# A two-helix minibinder on a helix-turn-helix protein

The starting design is a 72-residue minibinder that lays two helices against its target, a helix-turn-helix domain-containing protein from Alphaproteobacteria. All structures here are predictions, and every verdict on binding comes from assessing those computed interfaces, with nothing measured.

Target sequence: MTLRSNLMTALRHEVKRWNVTQAEAAARLGISQPRLNKLVKGRFNEFRLDTLAELASKAGLTLRMTIAAPKPPPKKKRAAEKTPVAA

Starting binder sequence: SIEEKAQEITNNYFNMFLNVRRLAKEAASSGFDAEEARKLARQIMDRLEEMADKELEELEEEEAREEKKKNQ

The predicted pose of the binder on its target:
């Protein structure tokens, strides 16, 4: 696995989540349909890291990856947690 | 898990990559020697990618060795 392949996987997953045509996905990302097709096929070596970063930003992934990568630790009390006191 | 470690490595290096890219754009906008700023930023970003890929490869190799031990 590589940095590019991991980013490509995240991009492909996000594009799938949009559930739109490849034409619409290409328009959102600002790239051609043939280039989108390469992205969907996972051809990460044909994209520069700069390009992947720009596409991730347009997809909104850079904010999610930086903020949501560590899932907020559950600060809520676990109701399944045991009795409180051991006296 | 290996997946959590891989995600952490990816996120850390990607954030560093984004920060270097942002600083290069700010330097270019400030009227400093923009070509030198971009060239240096490119070198740093290339090194960051190499370091990330090496860490990810080492993680995979460690996992493969552990899998072999379990299967013996």
């Amino acid at each position: 696995m590589t940095l590019r392949s991991n980013l490509m996987t995240a991009l492909r997953h996000e594009v799938k989540r949009w559930n739109v045509t490849q034409a619409e996905a290409a328009a959102r990302l600002g790239i051609s349909q043939p280039r989108l097709n390469k992205l969907v096929k996972g051809r990460f070596n044909e994209f520069r890291l700069d390009t992947l970063a720009e596409l991730a930003s347009k997809a909104g992934l850079t904010l999610r990856m930086t903020i949501a990568a560590p899932k907020p630790p559950p600060k809520k009390k676990r109701a399944a947690e045991k009795t409180p006191v051991a006296a | 898990s290996i997946e959590e470690k891989a995600q952490e490595i990816t996120n850390n290096y990607f954030n560093m990559f984004l920060n270097v890219r942002r600083l290069a754009k700010e330097a270019a906008s400030s009227g400093f020697d923009a070509e030198e700023a971009r060239k240096l930023a490119r070198q740093i970003m290339d090194r960051l990618e190499e370091m990330a890929d090496k860490e990810l490869e080492e993680l995979e190799e460690e996992e493969a060795r552990e899998e072999k031990k379990k299967n013996q």

The binder's first helix runs across a largely nonpolar surface, setting Phe14 and Phe17 against target residues that include Leu7, Leu49 and Ala53. Its second helix follows the target's N-terminus, from Met1 to Arg4. Each candidate is made from the best design so far, the incumbent, and compared with it. Mutations always refer to the binder.

## The polar contacts and the middle of the first helix

The binder's Arg21, on the first helix, forms a salt bridge with the target's Glu54. What happens with R21L? Predicted affinity decreases, and the starting design stays. The model cannot place this candidate reliably, so there are no new contacts to read. Leucine cannot pair with a carboxylate, and in this setting it presumably offers too little in exchange.

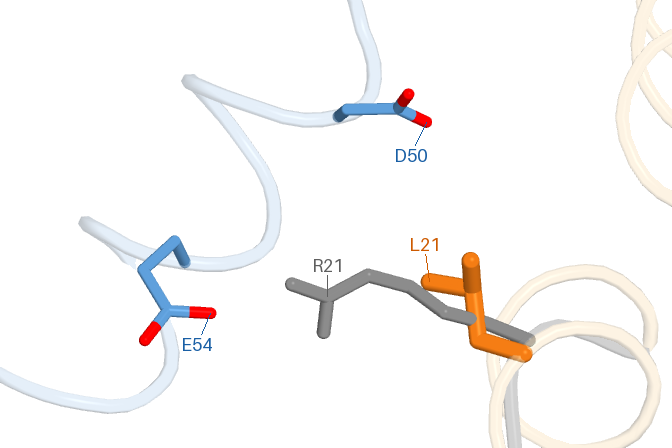
R21L laid onto the earlier pose near the target's Asp50 and Glu54, with the old side chain gray, the new one orange and target residues blue. Throughout, dashed lines are the polar contacts of just the one model drawn; the text goes by what most predictions agree on, which may be fewer bonds.

On the second helix, Asp53 rests against the target's Thr2 and hydrogen-bonds to the backbone of Leu3. How does D53E fare, with the same charge on a longer side chain? It is a far poorer predicted binder and is dropped. Its placement is also uncertain. A backbone partner has little freedom to move, so one extra methylene may upset the spacing.

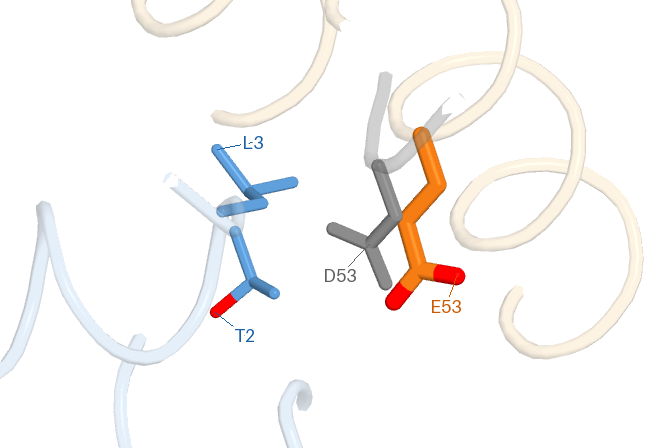
D53E beside the target's Thr2 and Leu3.

Phe17, in the first helix, covers the target's Leu49, Asp50 and Ala53. What does F17V do? It is predicted to boost binding and becomes the incumbent. Valine keeps only Leu49, but the binder's Tyr13, Leu18 and Met45 now reach the target's Leu3, Ala53 and Asp50, respectively. The binder's Ile2 loses the target's Met1, Thr10 loses Leu3, and Arg42 loses its salt bridge to Asp50. The ring may have been keeping its neighbours from settling against the target.

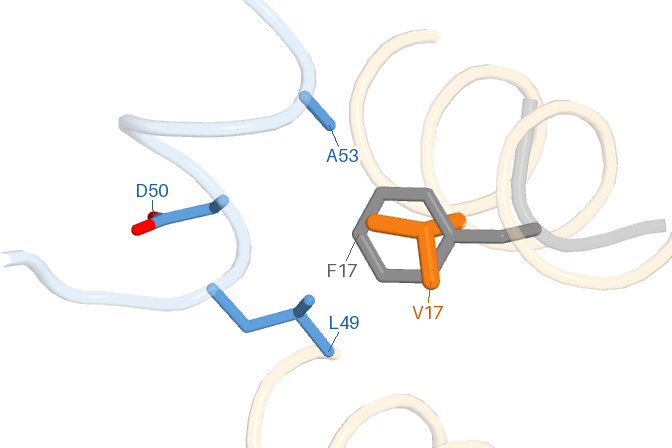
F17V with the target's Leu49, Asp50 and Ala53.

Earlier in that helix, Asn11 touches the target's Met65. Does N11F suit this spot? By the model, the candidate is less likely to bind, and asparagine stays. The phenylalanine still touches just Met65, so the contacts do not explain the decline.

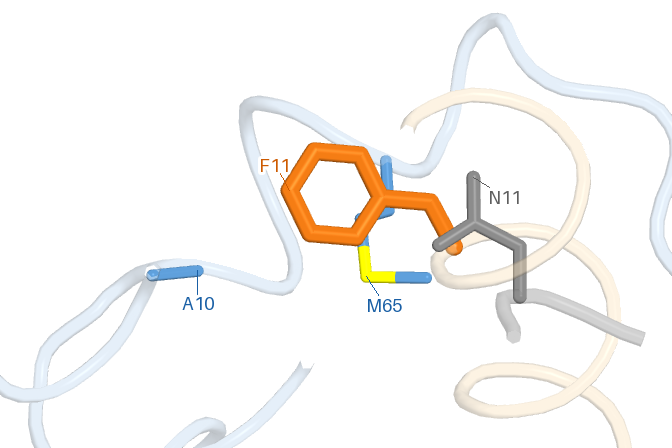
N11F near the target's Ala10 and Met65.

The binder's Glu49, on the second helix, forms a salt bridge with the target's Arg4 and leans on its Leu49. What follows from reversing the charge with E49R? Predicted affinity decreases sharply, and the mutation is discarded. No dependable arrangement of the complex emerges. The likely cause is that an attraction to Arg4 has become a repulsion.

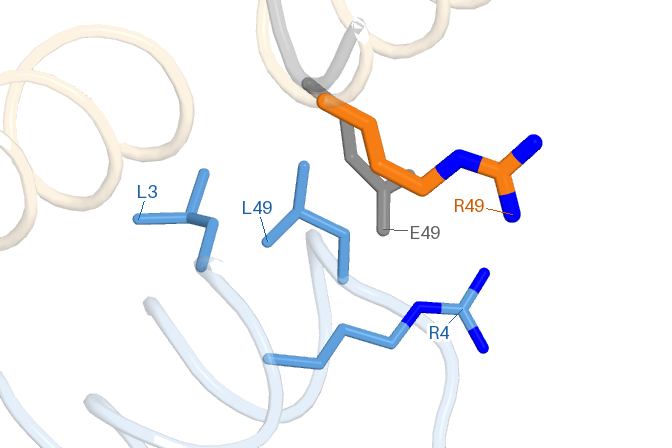
E49R laid onto the earlier pose by the target's Leu3, Arg4 and Leu49.

## Around the target's Leu3

The methyl group of the binder's Ala52, in the second helix, lies against the target's Leu3. What if A52G removes it? The result is a better predicted binder, which takes over as incumbent. Glycine only grazes Leu3, but the binder's Ile2 and Thr10 recover their contacts with the target's Met1 and Leu3, and Val17 gains Asp50. Glycine usually costs a helix some stability; here the extra room may let the whole binder seat better.

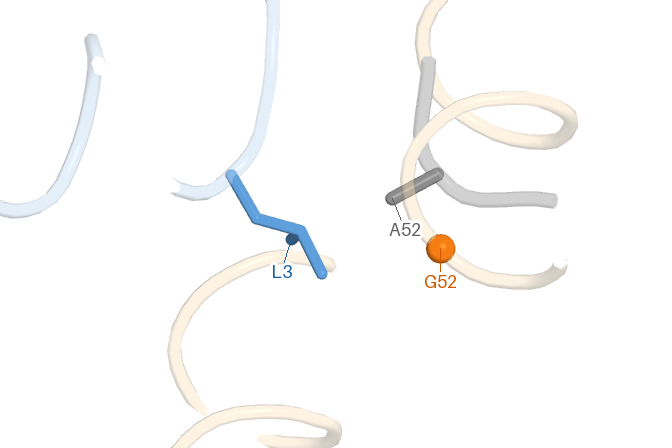
A52G next to the target's Leu3.

With glycine next door, Asp53 still contacts the target's Thr2 and bonds to the Leu3 backbone. How does D53E do in this setting? It is predicted to diminish binding greatly, so aspartate remains. Glutamate makes the same contacts, but the binder shifts and its Glu49 no longer lies against the target's Arg4. Keeping the hydrogen bond with a longer side chain seems to push the surrounding interface out of position.

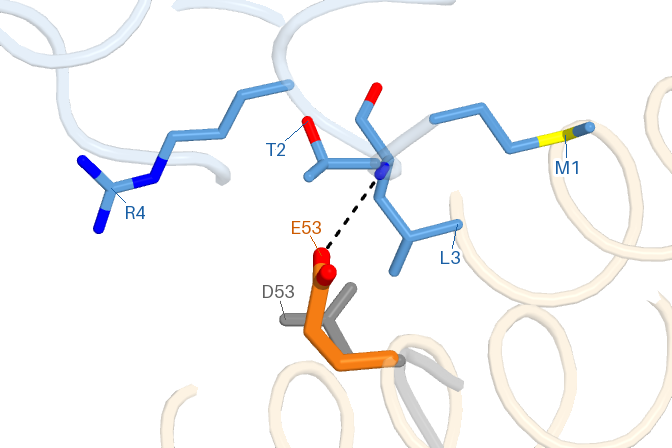
D53E with the target's Met1, Thr2, Leu3 and Arg4, the old binder laid onto the new pose.

## The first helix and the surface from Leu7 to Thr66

The binder's Asn11 still sits against the target's Met65. What does N11F bring now that Gly52 is present? Predicted affinity is essentially unchanged, and the incumbent holds. The ring touches the target's Thr66 as well as Met65, but apparently gains little from lying there.

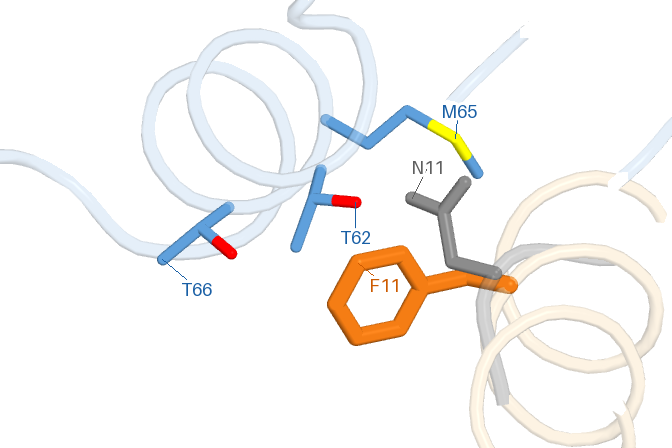
N11F near the target's Thr62, Met65 and Thr66.

By this point the binder's Arg21 forms salt bridges with the target's Asp50 and Glu54. What is the effect of R21D? This candidate is a poorer predicted binder and is set aside. Aspartate brings a negative charge close to Glu54. The binder's Lys25 picks up a salt bridge to that glutamate, but this probably cannot offset the repulsion and the lost arginine pairings.

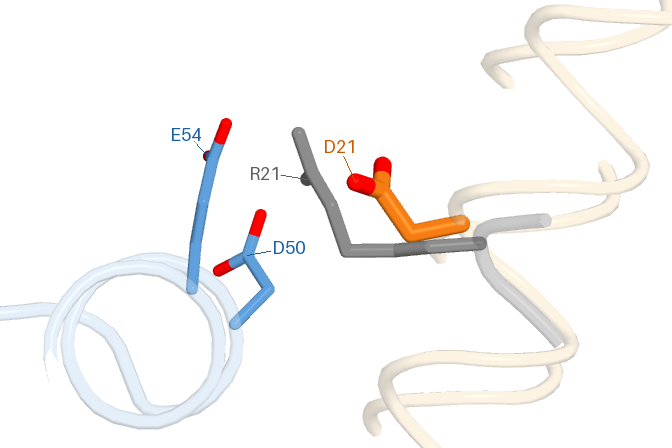
R21D facing the target's Asp50 and Glu54.

In the incumbent, Lys25 lies a turn further along the helix and has no consistent contact with the target. Does K25R make a difference? The model finds it about as likely to bind, and lysine is retained. Arginine finds no lasting partner either, which fits a neutral exchange of one positive side chain for another.

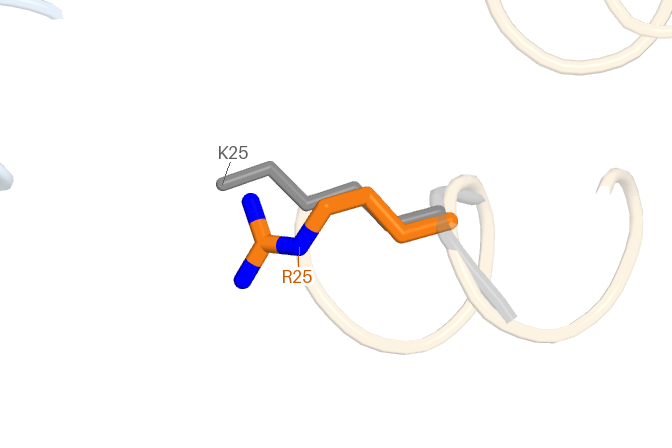
K25R, with the old binder laid onto the new pose and no target residue close enough to draw.

The binder's Phe14 spreads over the target's Leu7, Ala53, Ala56 and Thr62. How does the interface respond to F14V? Predicted affinity increases, and this is the new incumbent. Valine keeps Leu7 and Ala53 while the binder shifts, bringing its Asn15 onto the target's Thr66 and taking its Thr10 off Leu7. As at position 17, a compact nonpolar side chain may let the helix fit better than a ring does, even though it touches less itself.

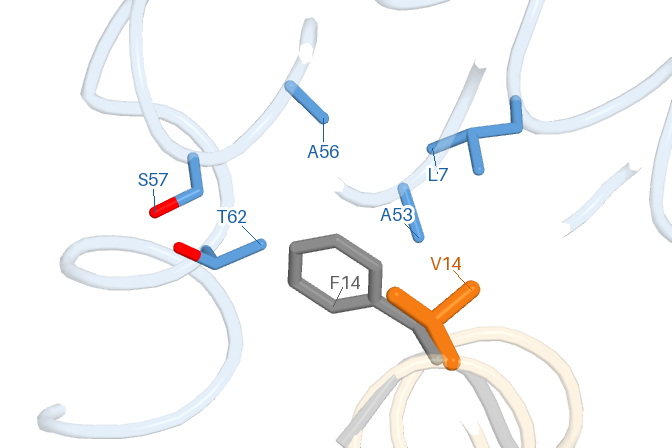
F14V among the target's Leu7, Ala53, Ala56, Ser57 and Thr62.

Asn15 now touches the target's Thr66, while the binder's Glu60, on the second helix, rests against Met1 and hydrogen-bonds to its backbone. What comes of N15V+E60A? The pair is predicted to diminish binding severely, and neither mutation is kept. The model settles on no trustworthy pose. Alanine cannot make the side-chain hydrogen bond to Met1, and valine is a mediocre helix former, but the effects cannot be separated.

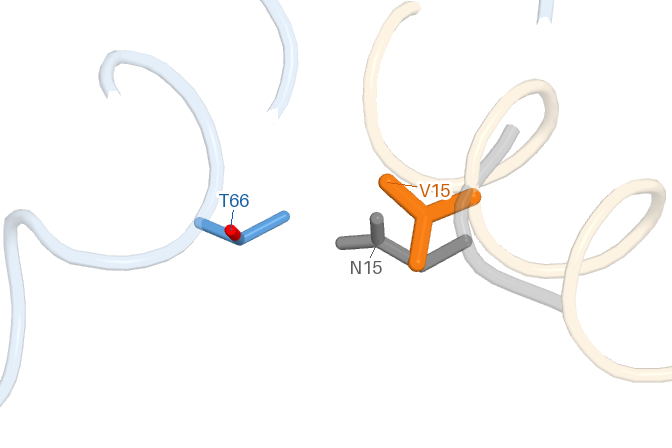
N15V laid onto the earlier pose beside the target's Thr66.

In the incumbent, Asn11 touches the target's Met65 and hydrogen-bonds to its backbone, and Arg21 pairs with Asp50 and Glu54. What about N11F+R21L? Together they make a better predicted binder, and both are carried forward. Phe11 now lies in a mostly nonpolar patch formed by the target's Leu7, Ala10, Leu61 and Thr62. Leu21 leans on Glu54, the binder's Leu18 gains Glu54 and Ser57, and Asn15 leaves Thr66.

Neither mutation helped alone in earlier designs. One plausible reading is that F14V vacated space for the new ring, since Phe14 had also touched the target's Leu7 and Thr62. Neither was tried singly alongside Val14, however, so the credit belongs to the pair.

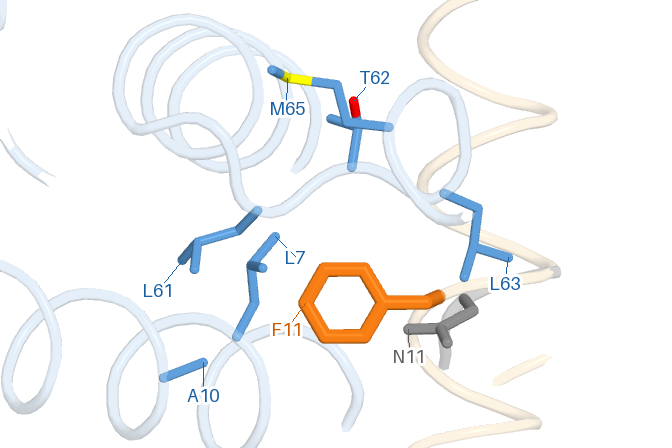
N11F with the target's Leu7, Ala10, Leu61, Thr62, Leu63 and Met65.

## Side chains on both helices

The binder's Glu49 keeps its salt bridge to the target's Arg4 and lies against both Arg4 and Leu49. How does E49L compare? Binding is less likely by the model, and glutamate stays. The new leucine touches the target's Leu3 and Leu49, and the binder's Val17 gains Leu49 and Ala53. Yet the Arg4 pairing is gone, as is a salt bridge from the binder's Asp46 to the target's Arg48. The added nonpolar contact seems not to repay those losses.

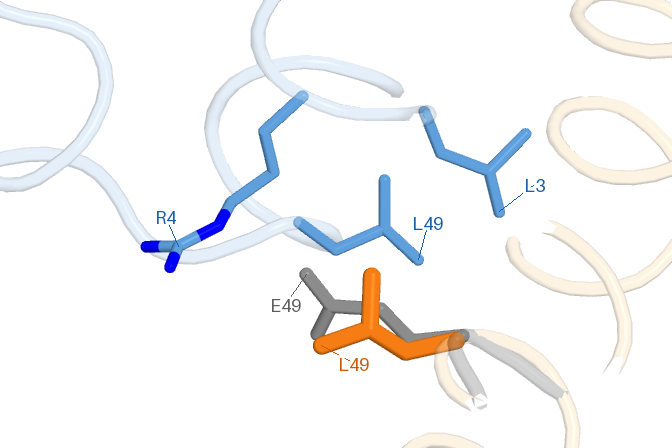
E49L by the target's Leu3, Arg4 and Leu49, the old binder laid onto the new pose.

The binder's Asp53 continues to touch the target's Thr2 and bond to the Leu3 backbone. What happens when D53N removes its charge? Predicted affinity holds about level, so the incumbent is unchanged. Asparagine has much the same reach and preserves both interactions. Taken with the glutamate results, this suggests that length matters more here than charge.

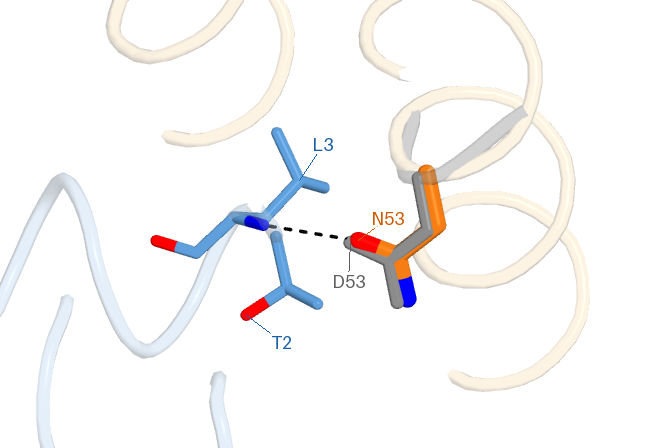
D53N at the target's Thr2 and Leu3, the old binder laid onto the new pose.

Lys39, in the binder's second helix, has no regular partner on the target. What does K39R change? It is neither a better nor a poorer predicted binder, and is not adopted. Arginine also stays clear of the target, so the interface presumably has little to respond to.

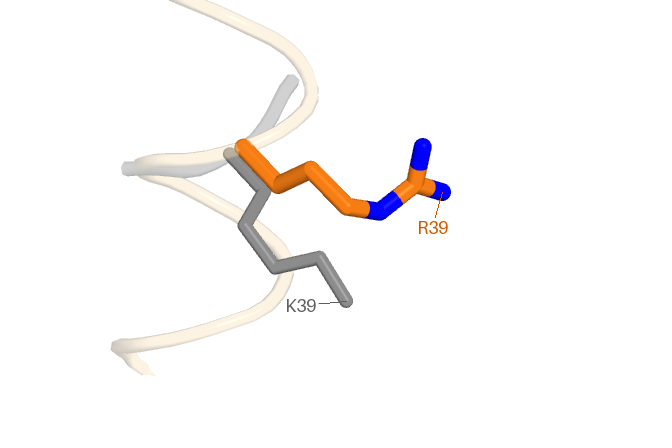
K39R, with no target residue near enough to be shown.

On the first helix, Leu18 contacts the target's Ala53, Glu54, Ser57 and Thr62. How does the similarly nonpolar L18M do? Predicted affinity decreases, and leucine keeps its place. Methionine retains Ala53 and Glu54 but loses Ser57 and Thr62. Leucine's branched end probably covers this surface better than a slender, flexible chain can.

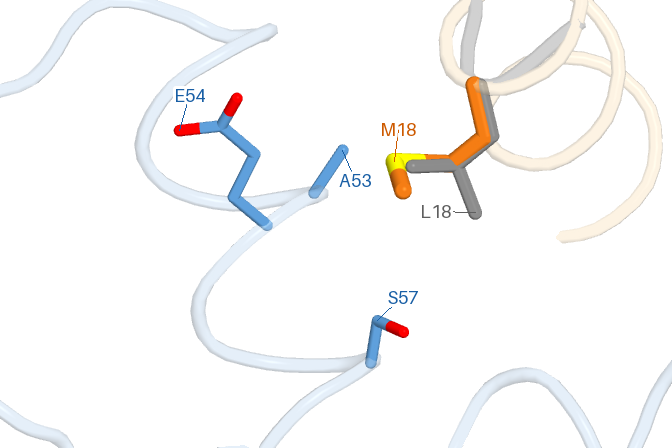
L18M with the target's Ala53, Glu54 and Ser57, the old binder laid onto the new pose.

## The interface as a whole

The best design overall carries N11F+F14V+F17V+R21L+A52G. It is a far better predicted binder than the starting design, and the model is confident in its interface.

Final binder sequence: SIEEKAQEITFNYVNMVLNVLRLAKEAASSGFDAEEARKLARQIMDRLEEMGDKELEELEEEEAREEKKKNQ

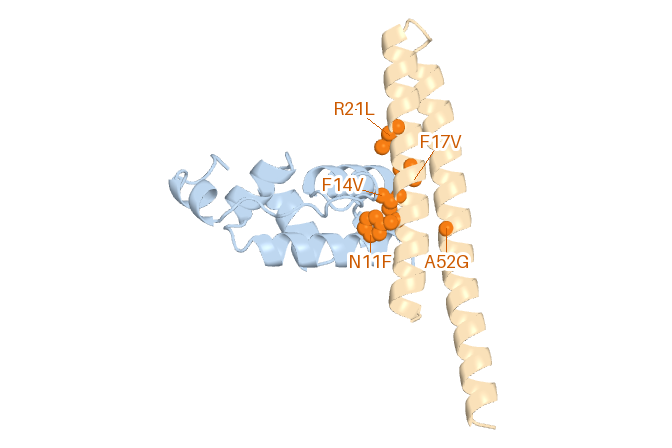
The whole final complex, with the target pale blue, the binder pale orange and side chains that differ from the start as orange spheres.

Along the binder's first helix, the predictions favor nonpolar side chains of carefully matched size: valine rather than phenylalanine at 14 and 17, and leucine rather than methionine at 18, over the target's Ala53, Ser57 and Thr62. With those valines present, they favor Phe11, reaching the target's Leu7 and Leu61, together with Leu21 against Glu54. The binder's Lys25 then supplies a salt bridge to Glu54, although swapping lysine for arginine there or at 39 made no difference when tried.

On the second helix, they favor glycine at 52 to leave room for the target's Leu3, glutamate at 49 to pair with Arg4, and a short hydrogen-bond acceptor, aspartate or asparagine, at 53 for the Leu3 backbone. The binder's Glu60 bonds to the Met1 backbone and is prudent to keep, though it was changed only alongside Asn15. The predictions warn against an acid at 21 facing the target's Glu54, a positive or purely nonpolar side chain at 49, and the extra length of glutamate at 53.